Substitutions in a minibinder against ribosomal protein bS16

The surface that the binder covers is a stretch of β-strands with adjoining loops and helices, where aromatic and aliphatic side chains lie among charged ones. It belongs to the target, small ribosomal subunit protein bS16 from Deinococci.

Target sequence: MVKIRLMRMGSMKNPHYRVVVVDGRTKRGGDYIEQIGYYDPRETTNDNLKIDADRAAHWLGNGAQPTDTVVRLFQKTGVAVPGSAQATKRASFKKRQEAQAKA

Starting binder sequence: SLAERIEAYFYRIRRLQRLLRRLVESGASPEAQQRVRNEIDRLFRMAMRLMRELYAERQRRRAQ

The binder has 64 residues and lays two helices on this surface. Helix 1 runs past target Arg18, His16, Tyr38 and Glu43, while helix 2 reaches from target Lys50 to Ile33 and Trp59. All structures, and all judgments of whether binding rises, falls or holds, are computed rather than measured. Each candidate is made from the template, meaning the best design so far.

1. The Arg52Asp and Arg58Val variant is predicted to lose much of its affinity for the target. In helix 2 of the template, Arg52 forms a salt bridge with target Asp52 and lies against target Arg55 despite their like charge, while Arg58 hydrogen-bonds to the backbone of target Tyr32. The candidate has no reliable bound structure. Setting an acid opposite an acid may be costly, as may losing the hydrogen bond, and the two effects cannot be separated.

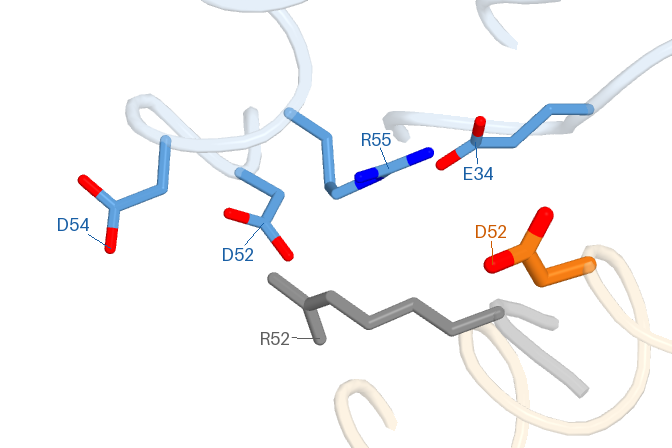
Arg52Asp beside target Asp52, Asp54 and Arg55, with the old side chain in gray, the new one in orange and target residues in blue. The close-ups each come from a single predicted structure, whose polar contacts are dashed; the text goes by what most predictions agree on, which may be fewer bonds.

2. Versus the template, the Phe44Tyr variant is predicted to be by far the weaker binder. Binder Phe44, in helix 2, nestles among target Gly37, Tyr38, Lys50, Ile51 and Asp52. Tyrosine adds only a hydroxyl, yet the binder can no longer be placed with confidence. The site may offer that hydroxyl neither room nor a partner.

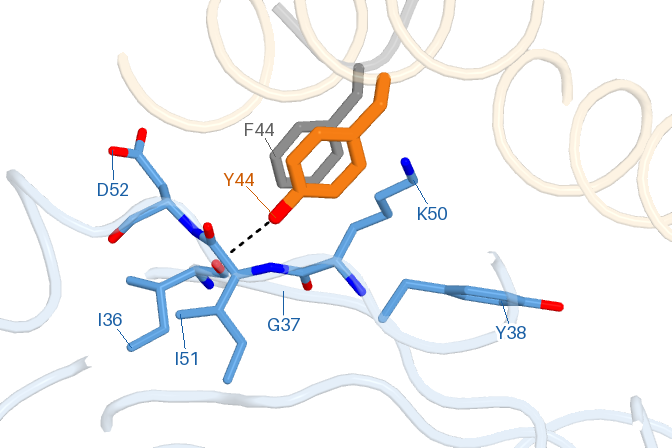
Phe44Tyr among target Gly37, Tyr38, Lys50, Ile51 and Asp52.

3. Gln17Ile with Asp41Asn strengthens predicted binding to the target. Gln17 in helix 1 only grazes target Tyr38 and Glu43, whereas isoleucine rests against both and reaches target Asp47. In helix 2, the salt bridge from Asp41 to target Lys50 becomes a hydrogen bond from Asn41. Closer nonpolar packing is a plausible source of the gain, although neither substitution is tested alone. Both enter the template.

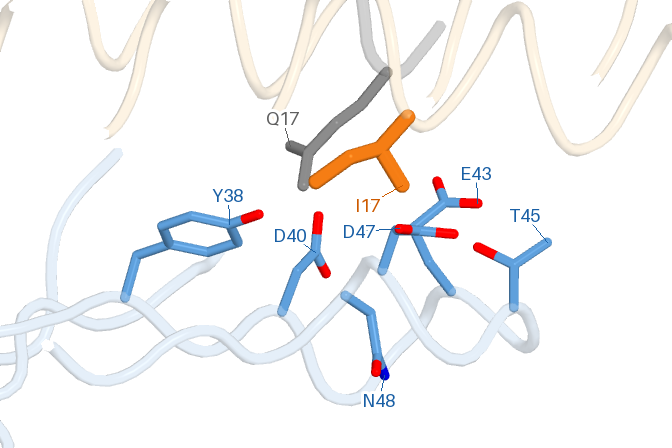
Gln17Ile near target Tyr38, Glu43 and Asp47.

4. Against the target, Met51Gln is expected to make for a better binder. Both side chains pack from helix 2 against target Glu34 and Gln35, but glutamine also hydrogen-bonds to the backbone of Gln35. Its amide probably helps by satisfying a polar group on the strand. This candidate becomes the template.

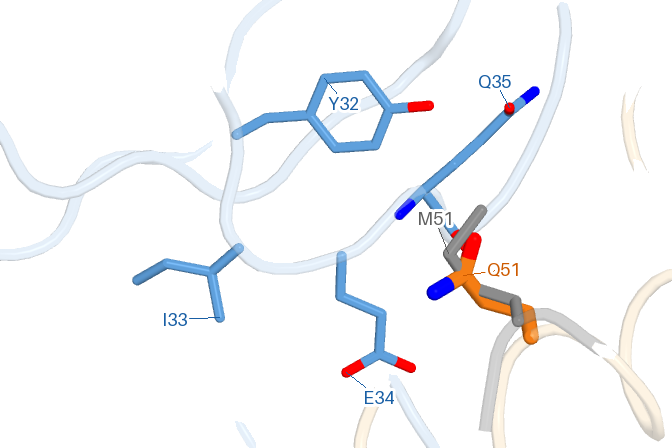
Met51Gln alongside target Ile33, Glu34 and Gln35.

5. The Phe10Ser and Leu20Phe variant is predicted to suffer a large loss of affinity. In helix 1, Phe10 covers target Gln35 and Tyr38, and Leu20 leans on target Thr45 and Asp47. No dependable complex emerges for the candidate. Serine gives up a broad nonpolar face and phenylalanine may crowd the target near Thr45, so either could be responsible.

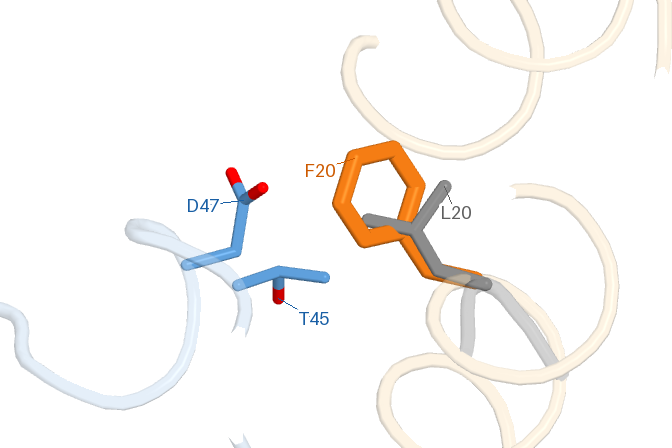
Leu20Phe near target Thr45 and Asp47, with the variant overlaid on the template's pose.

6. Versus the template, the Arg62Ala variant is computed to be about as good a binder. Position 62 lies near the end of helix 2, where neither side chain keeps a lasting contact with the target, which likely explains the indifference. The template retains Arg62.

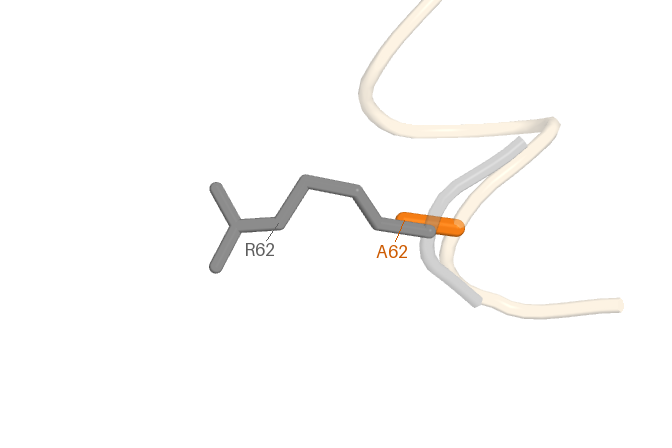
Arg62Ala, with no target residue close enough to be drawn.

7. Met48Arg with Tyr55Met greatly weakens predicted binding. In helix 2 of the template, Met48 sits against target Ile36 and Asp52, and Tyr55 against target Ile33 and Trp59. The candidate's placement is uncertain. A charge in place of methionine's nonpolar packing, the missing aromatic ring, or both could account for the loss.

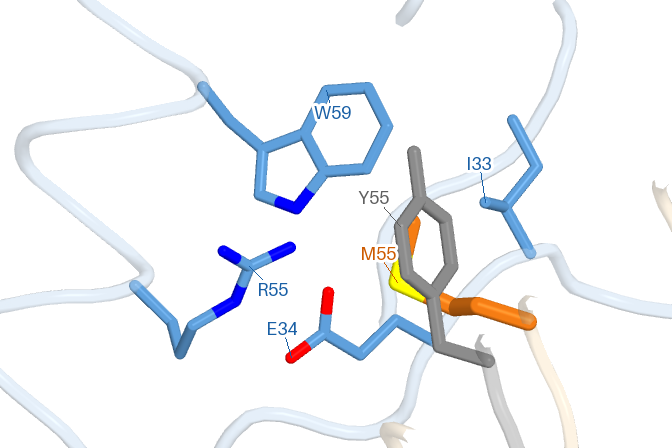
Tyr55Met beside target Ile33, Glu34, Arg55 and Trp59.

8. Against the target, Ile17His with Gln51Met is expected to make for a much worse binder. Binder His17 keeps isoleucine's neighbours, adds target Asn48, and hydrogen-bonds to target Tyr38 and the backbone of Asp47. Binder Met51 still touches target Gln35 but loses the backbone hydrogen bond and the contact with Glu34. Elsewhere, binder Tyr55 gains target Glu34, while binder Phe44 and Met48 part from target Asp52 and Ile36, respectively. The new polar contacts do not secure a better result, but because Gln51Met undoes an earlier gain, histidine's own effect is unclear.

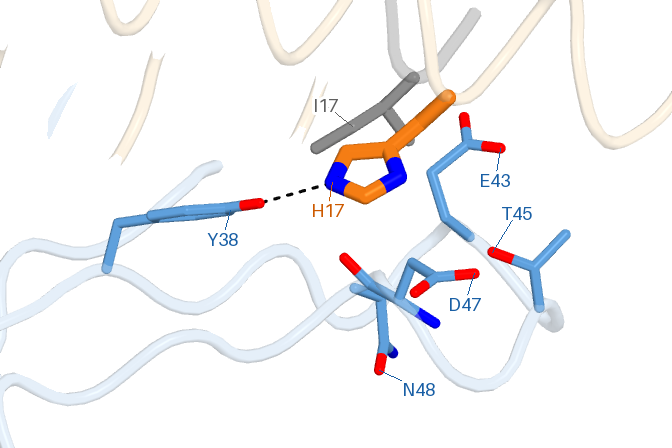
Ile17His among target Tyr38, Glu43, Asp47 and Asn48.

9. The Glu7Asp and Leu20Glu variant is predicted to lose a great deal of affinity. In helix 1, Glu7 forms a salt bridge with target Arg18, and Leu20 contacts target Thr45 and Asp47. The candidate finds no convincing position on the target. The shorter aspartate may fall short of the arginine, and the new glutamate may be repelled by target Asp47.

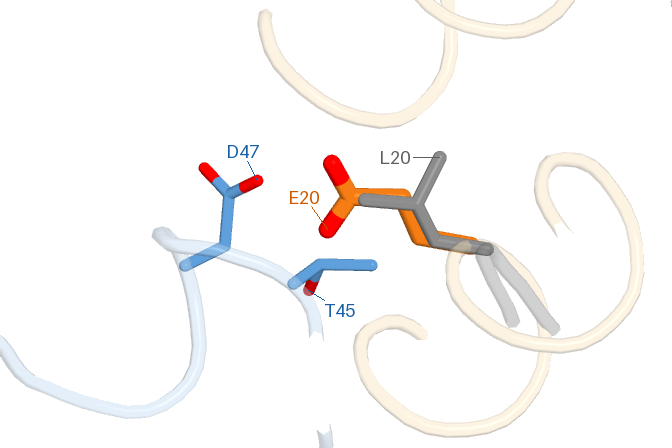
Leu20Glu near target Thr45 and Asp47, with the variant superimposed on the template's pose.

10. Versus the template, the Gln51Arg variant is modelled as much the weaker binder. Binder Gln51 packs against target Glu34 and Gln35 and bonds to the latter's backbone, whereas arginine yields no trustworthy complex. Although the nearby glutamate might seem to invite a positive charge, arginine may be too long to settle against the strand.

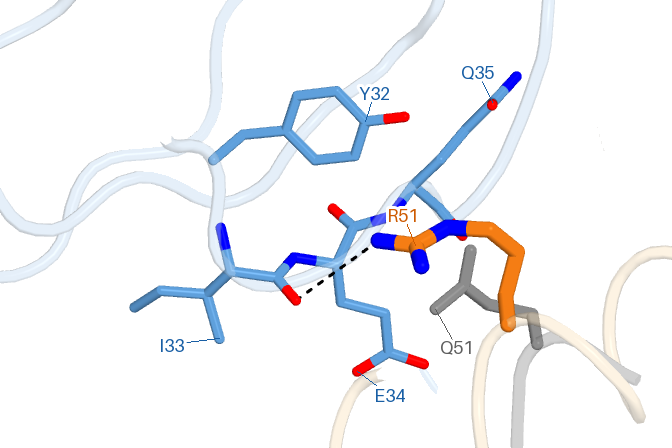
Gln51Arg alongside target Ile33, Glu34 and Gln35.

11. Ile17Lys with Gln51Met sharply weakens computed binding. Binder Lys17 trades isoleucine's packing for a salt bridge with target Asp40 and a hydrogen bond to the backbone of target Asp47. Binder Met51 stays against target Glu34 and Gln35 without the backbone bond, and binder Leu20 and Arg37 no longer pack against Asp47. The salt bridge seems not to repay these losses, though the reversion at 51 again clouds the cause.

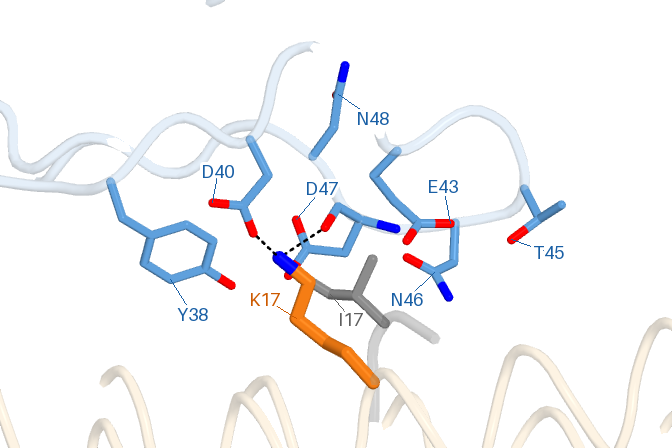
Ile17Lys among target Tyr38, Asp40, Glu43 and Asp47.

12. Against the target, Ile17Leu with Arg62Ala is predicted to make for a better binder. Binder Leu17 keeps target Glu43 and Asp47 and exchanges Tyr38 for Asn48, while binder position 62 still has no stable contact. Since Arg62Ala alone changes little, leucine probably supplies the gain, perhaps because branching farther from the backbone fits this spot better. Both substitutions enter the template.

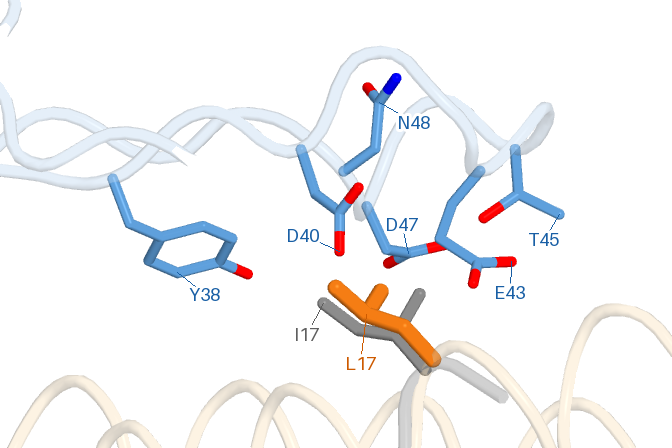
Ile17Leu among target Tyr38, Glu43, Asp47 and Asn48.

13. The Phe10Asn and Arg21Tyr variant is expected to lose much of its affinity. In helix 1, Phe10 lies over target Gln35 and Tyr38, and Arg21 both packs and pairs its charge with target Glu43. The candidate's binding mode is unresolved. As in candidate 5, a small polar residue replaces Phe10, but giving up the salt bridge could matter just as much.

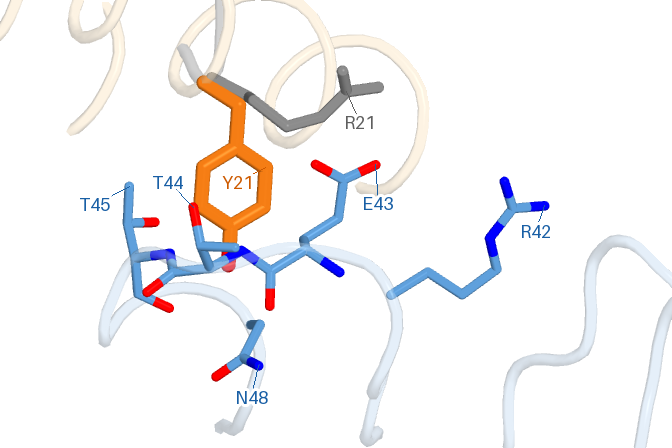
Arg21Tyr near target Glu43, Thr44 and Thr45, with the variant overlaid on the template's pose.

14. Versus the template, the Val24Ile and Tyr55Ala variant is predicted to be a far weaker binder. Position 24 in helix 1 merely brushes target Thr45 with either side chain. Binder Tyr55 rests on target Ile33 and Trp59, whereas alanine only skims Ile33 and Glu34. The contacts point to the missing ring as the likelier cause, though it is not tested alone.

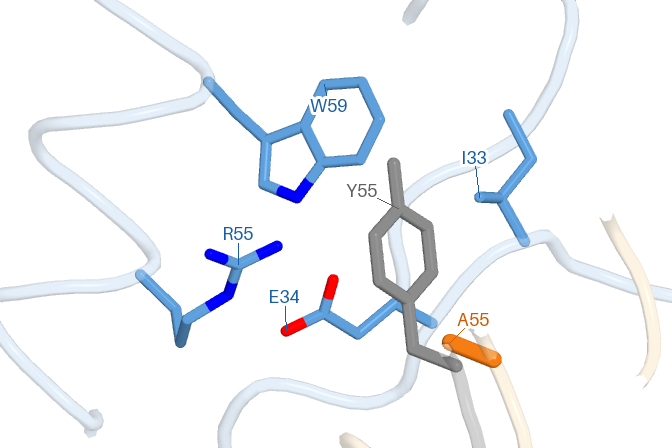
Tyr55Ala beside target Ile33, Glu34 and Trp59.

15. Leu17Tyr with Gln51Arg greatly weakens modelled binding. In the current template, Leu17 contacts target Glu43, Asp47 and Asn48, while Gln51 now packs only against target Glu34. The candidate cannot be positioned reliably. Gln51Arg is already very damaging alone in candidate 10, so this says little about tyrosine at 17.

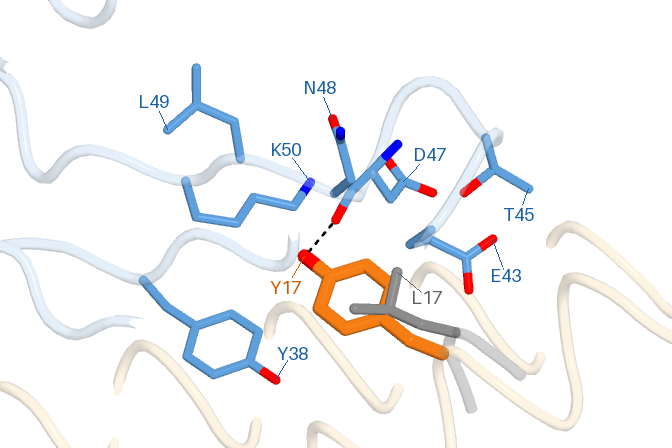
Leu17Tyr among target Tyr38, Glu43, Asp47 and Asn48.

16. Against the target, Arg37His with Phe44Gln is computed to make for a much worse binder. In helix 2, Arg37 lies against target Asp47 and forms a salt bridge with it, and Phe44 occupies the site between target Tyr38 and Lys50. No well-defined complex results. Histidine is shorter than arginine and mostly neutral, and glutamine lacks the nonpolar ring, so both interactions may suffer.

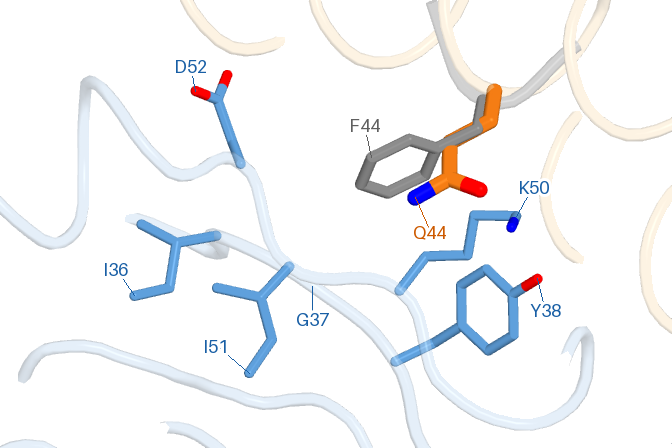
Phe44Gln among target Gly37, Tyr38, Lys50 and Asp52, with the variant superimposed on the template's pose.

17. The Arg14Ile and Phe44Trp variant is predicted to show a steep drop in affinity. In helix 1, Ile14 still touches target His16 but lacks arginine's hydrogen bond to it. Binder Trp44 keeps all of phenylalanine's neighbours, and binder Tyr11 and Leu17 gain contacts with target His16 and Tyr38, respectively. The lost bond or the bulkier ring may be at fault, but the contacts do not explain so large a drop.

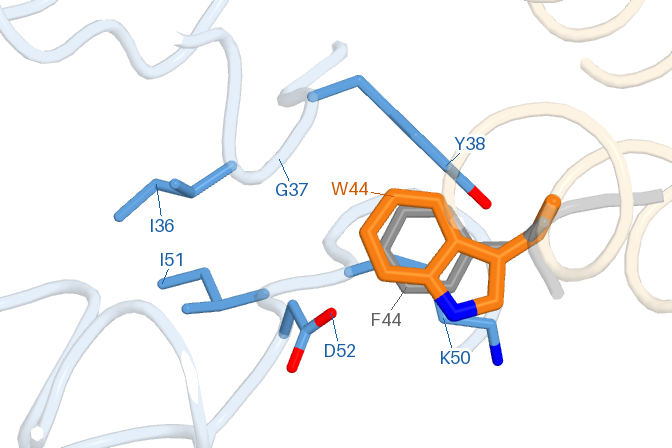
Phe44Trp among target Gly37, Tyr38, Lys50, Ile51 and Asp52.

18. Versus the template, the Arg37Tyr variant is expected to be much the weaker binder. Binder Arg37 offers target Asp47 both packing and an opposite charge, and with tyrosine there is no credible bound arrangement. This lone substitution suggests that the salt bridge matters, although a poorly fitting ring could also contribute.

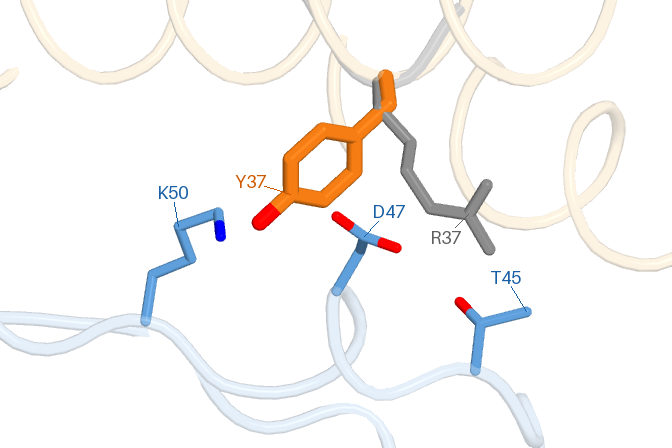
Arg37Tyr near target Thr45, Asp47 and Lys50, with the variant overlaid on the template's pose.

The best design is candidate 12, which differs from the start by Gln17Leu, Asp41Asn, Met51Gln and Arg62Ala. It is predicted to bind far better than the starting design, and its interface is modelled with confidence.

Final binder sequence: SLAERIEAYFYRIRRLLRLLRRLVESGASPEAQQRVRNEINRLFRMAMRLQRELYAERQRRAAQ

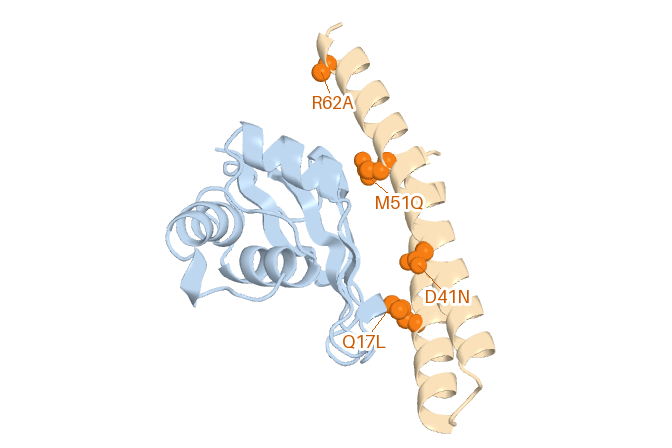
The whole final complex, with the target in pale blue, the binder in pale orange and the side chains that differ from the start as orange spheres.

For this target, the predictions favor a binder with closely fitted nonpolar side chains. Phenylalanine suits position 44, over target Gly37 and Tyr38, and a medium aliphatic residue, preferably leucine, suits position 17, against target Glu43, Asp47 and Asn48. Binder Phe10, Leu20, Met48 and Tyr55 extend the packing and appear worth keeping, though each is changed only alongside another substitution. At position 51, glutamine is favored over methionine and arginine, even though its backbone hydrogen bond does not persist in the final model.

Around this packing, the favored design supplies polar partners: binder Arg37 for target Asp47, which has the most direct support, and binder Glu7, Arg14, Arg21, Asn41 and Arg52 for target Arg18, His16, Glu43, Lys50 and Asp52, respectively. The predictions argue most clearly against tyrosine at binder position 44 or 37 and arginine at 51. More tentatively, they disfavor shrinking the aromatic residues at 10 and 55, or exchanging nonpolar packing at 17, 20 and 48 for polar or charged groups, even where a new hydrogen bond or salt bridge forms.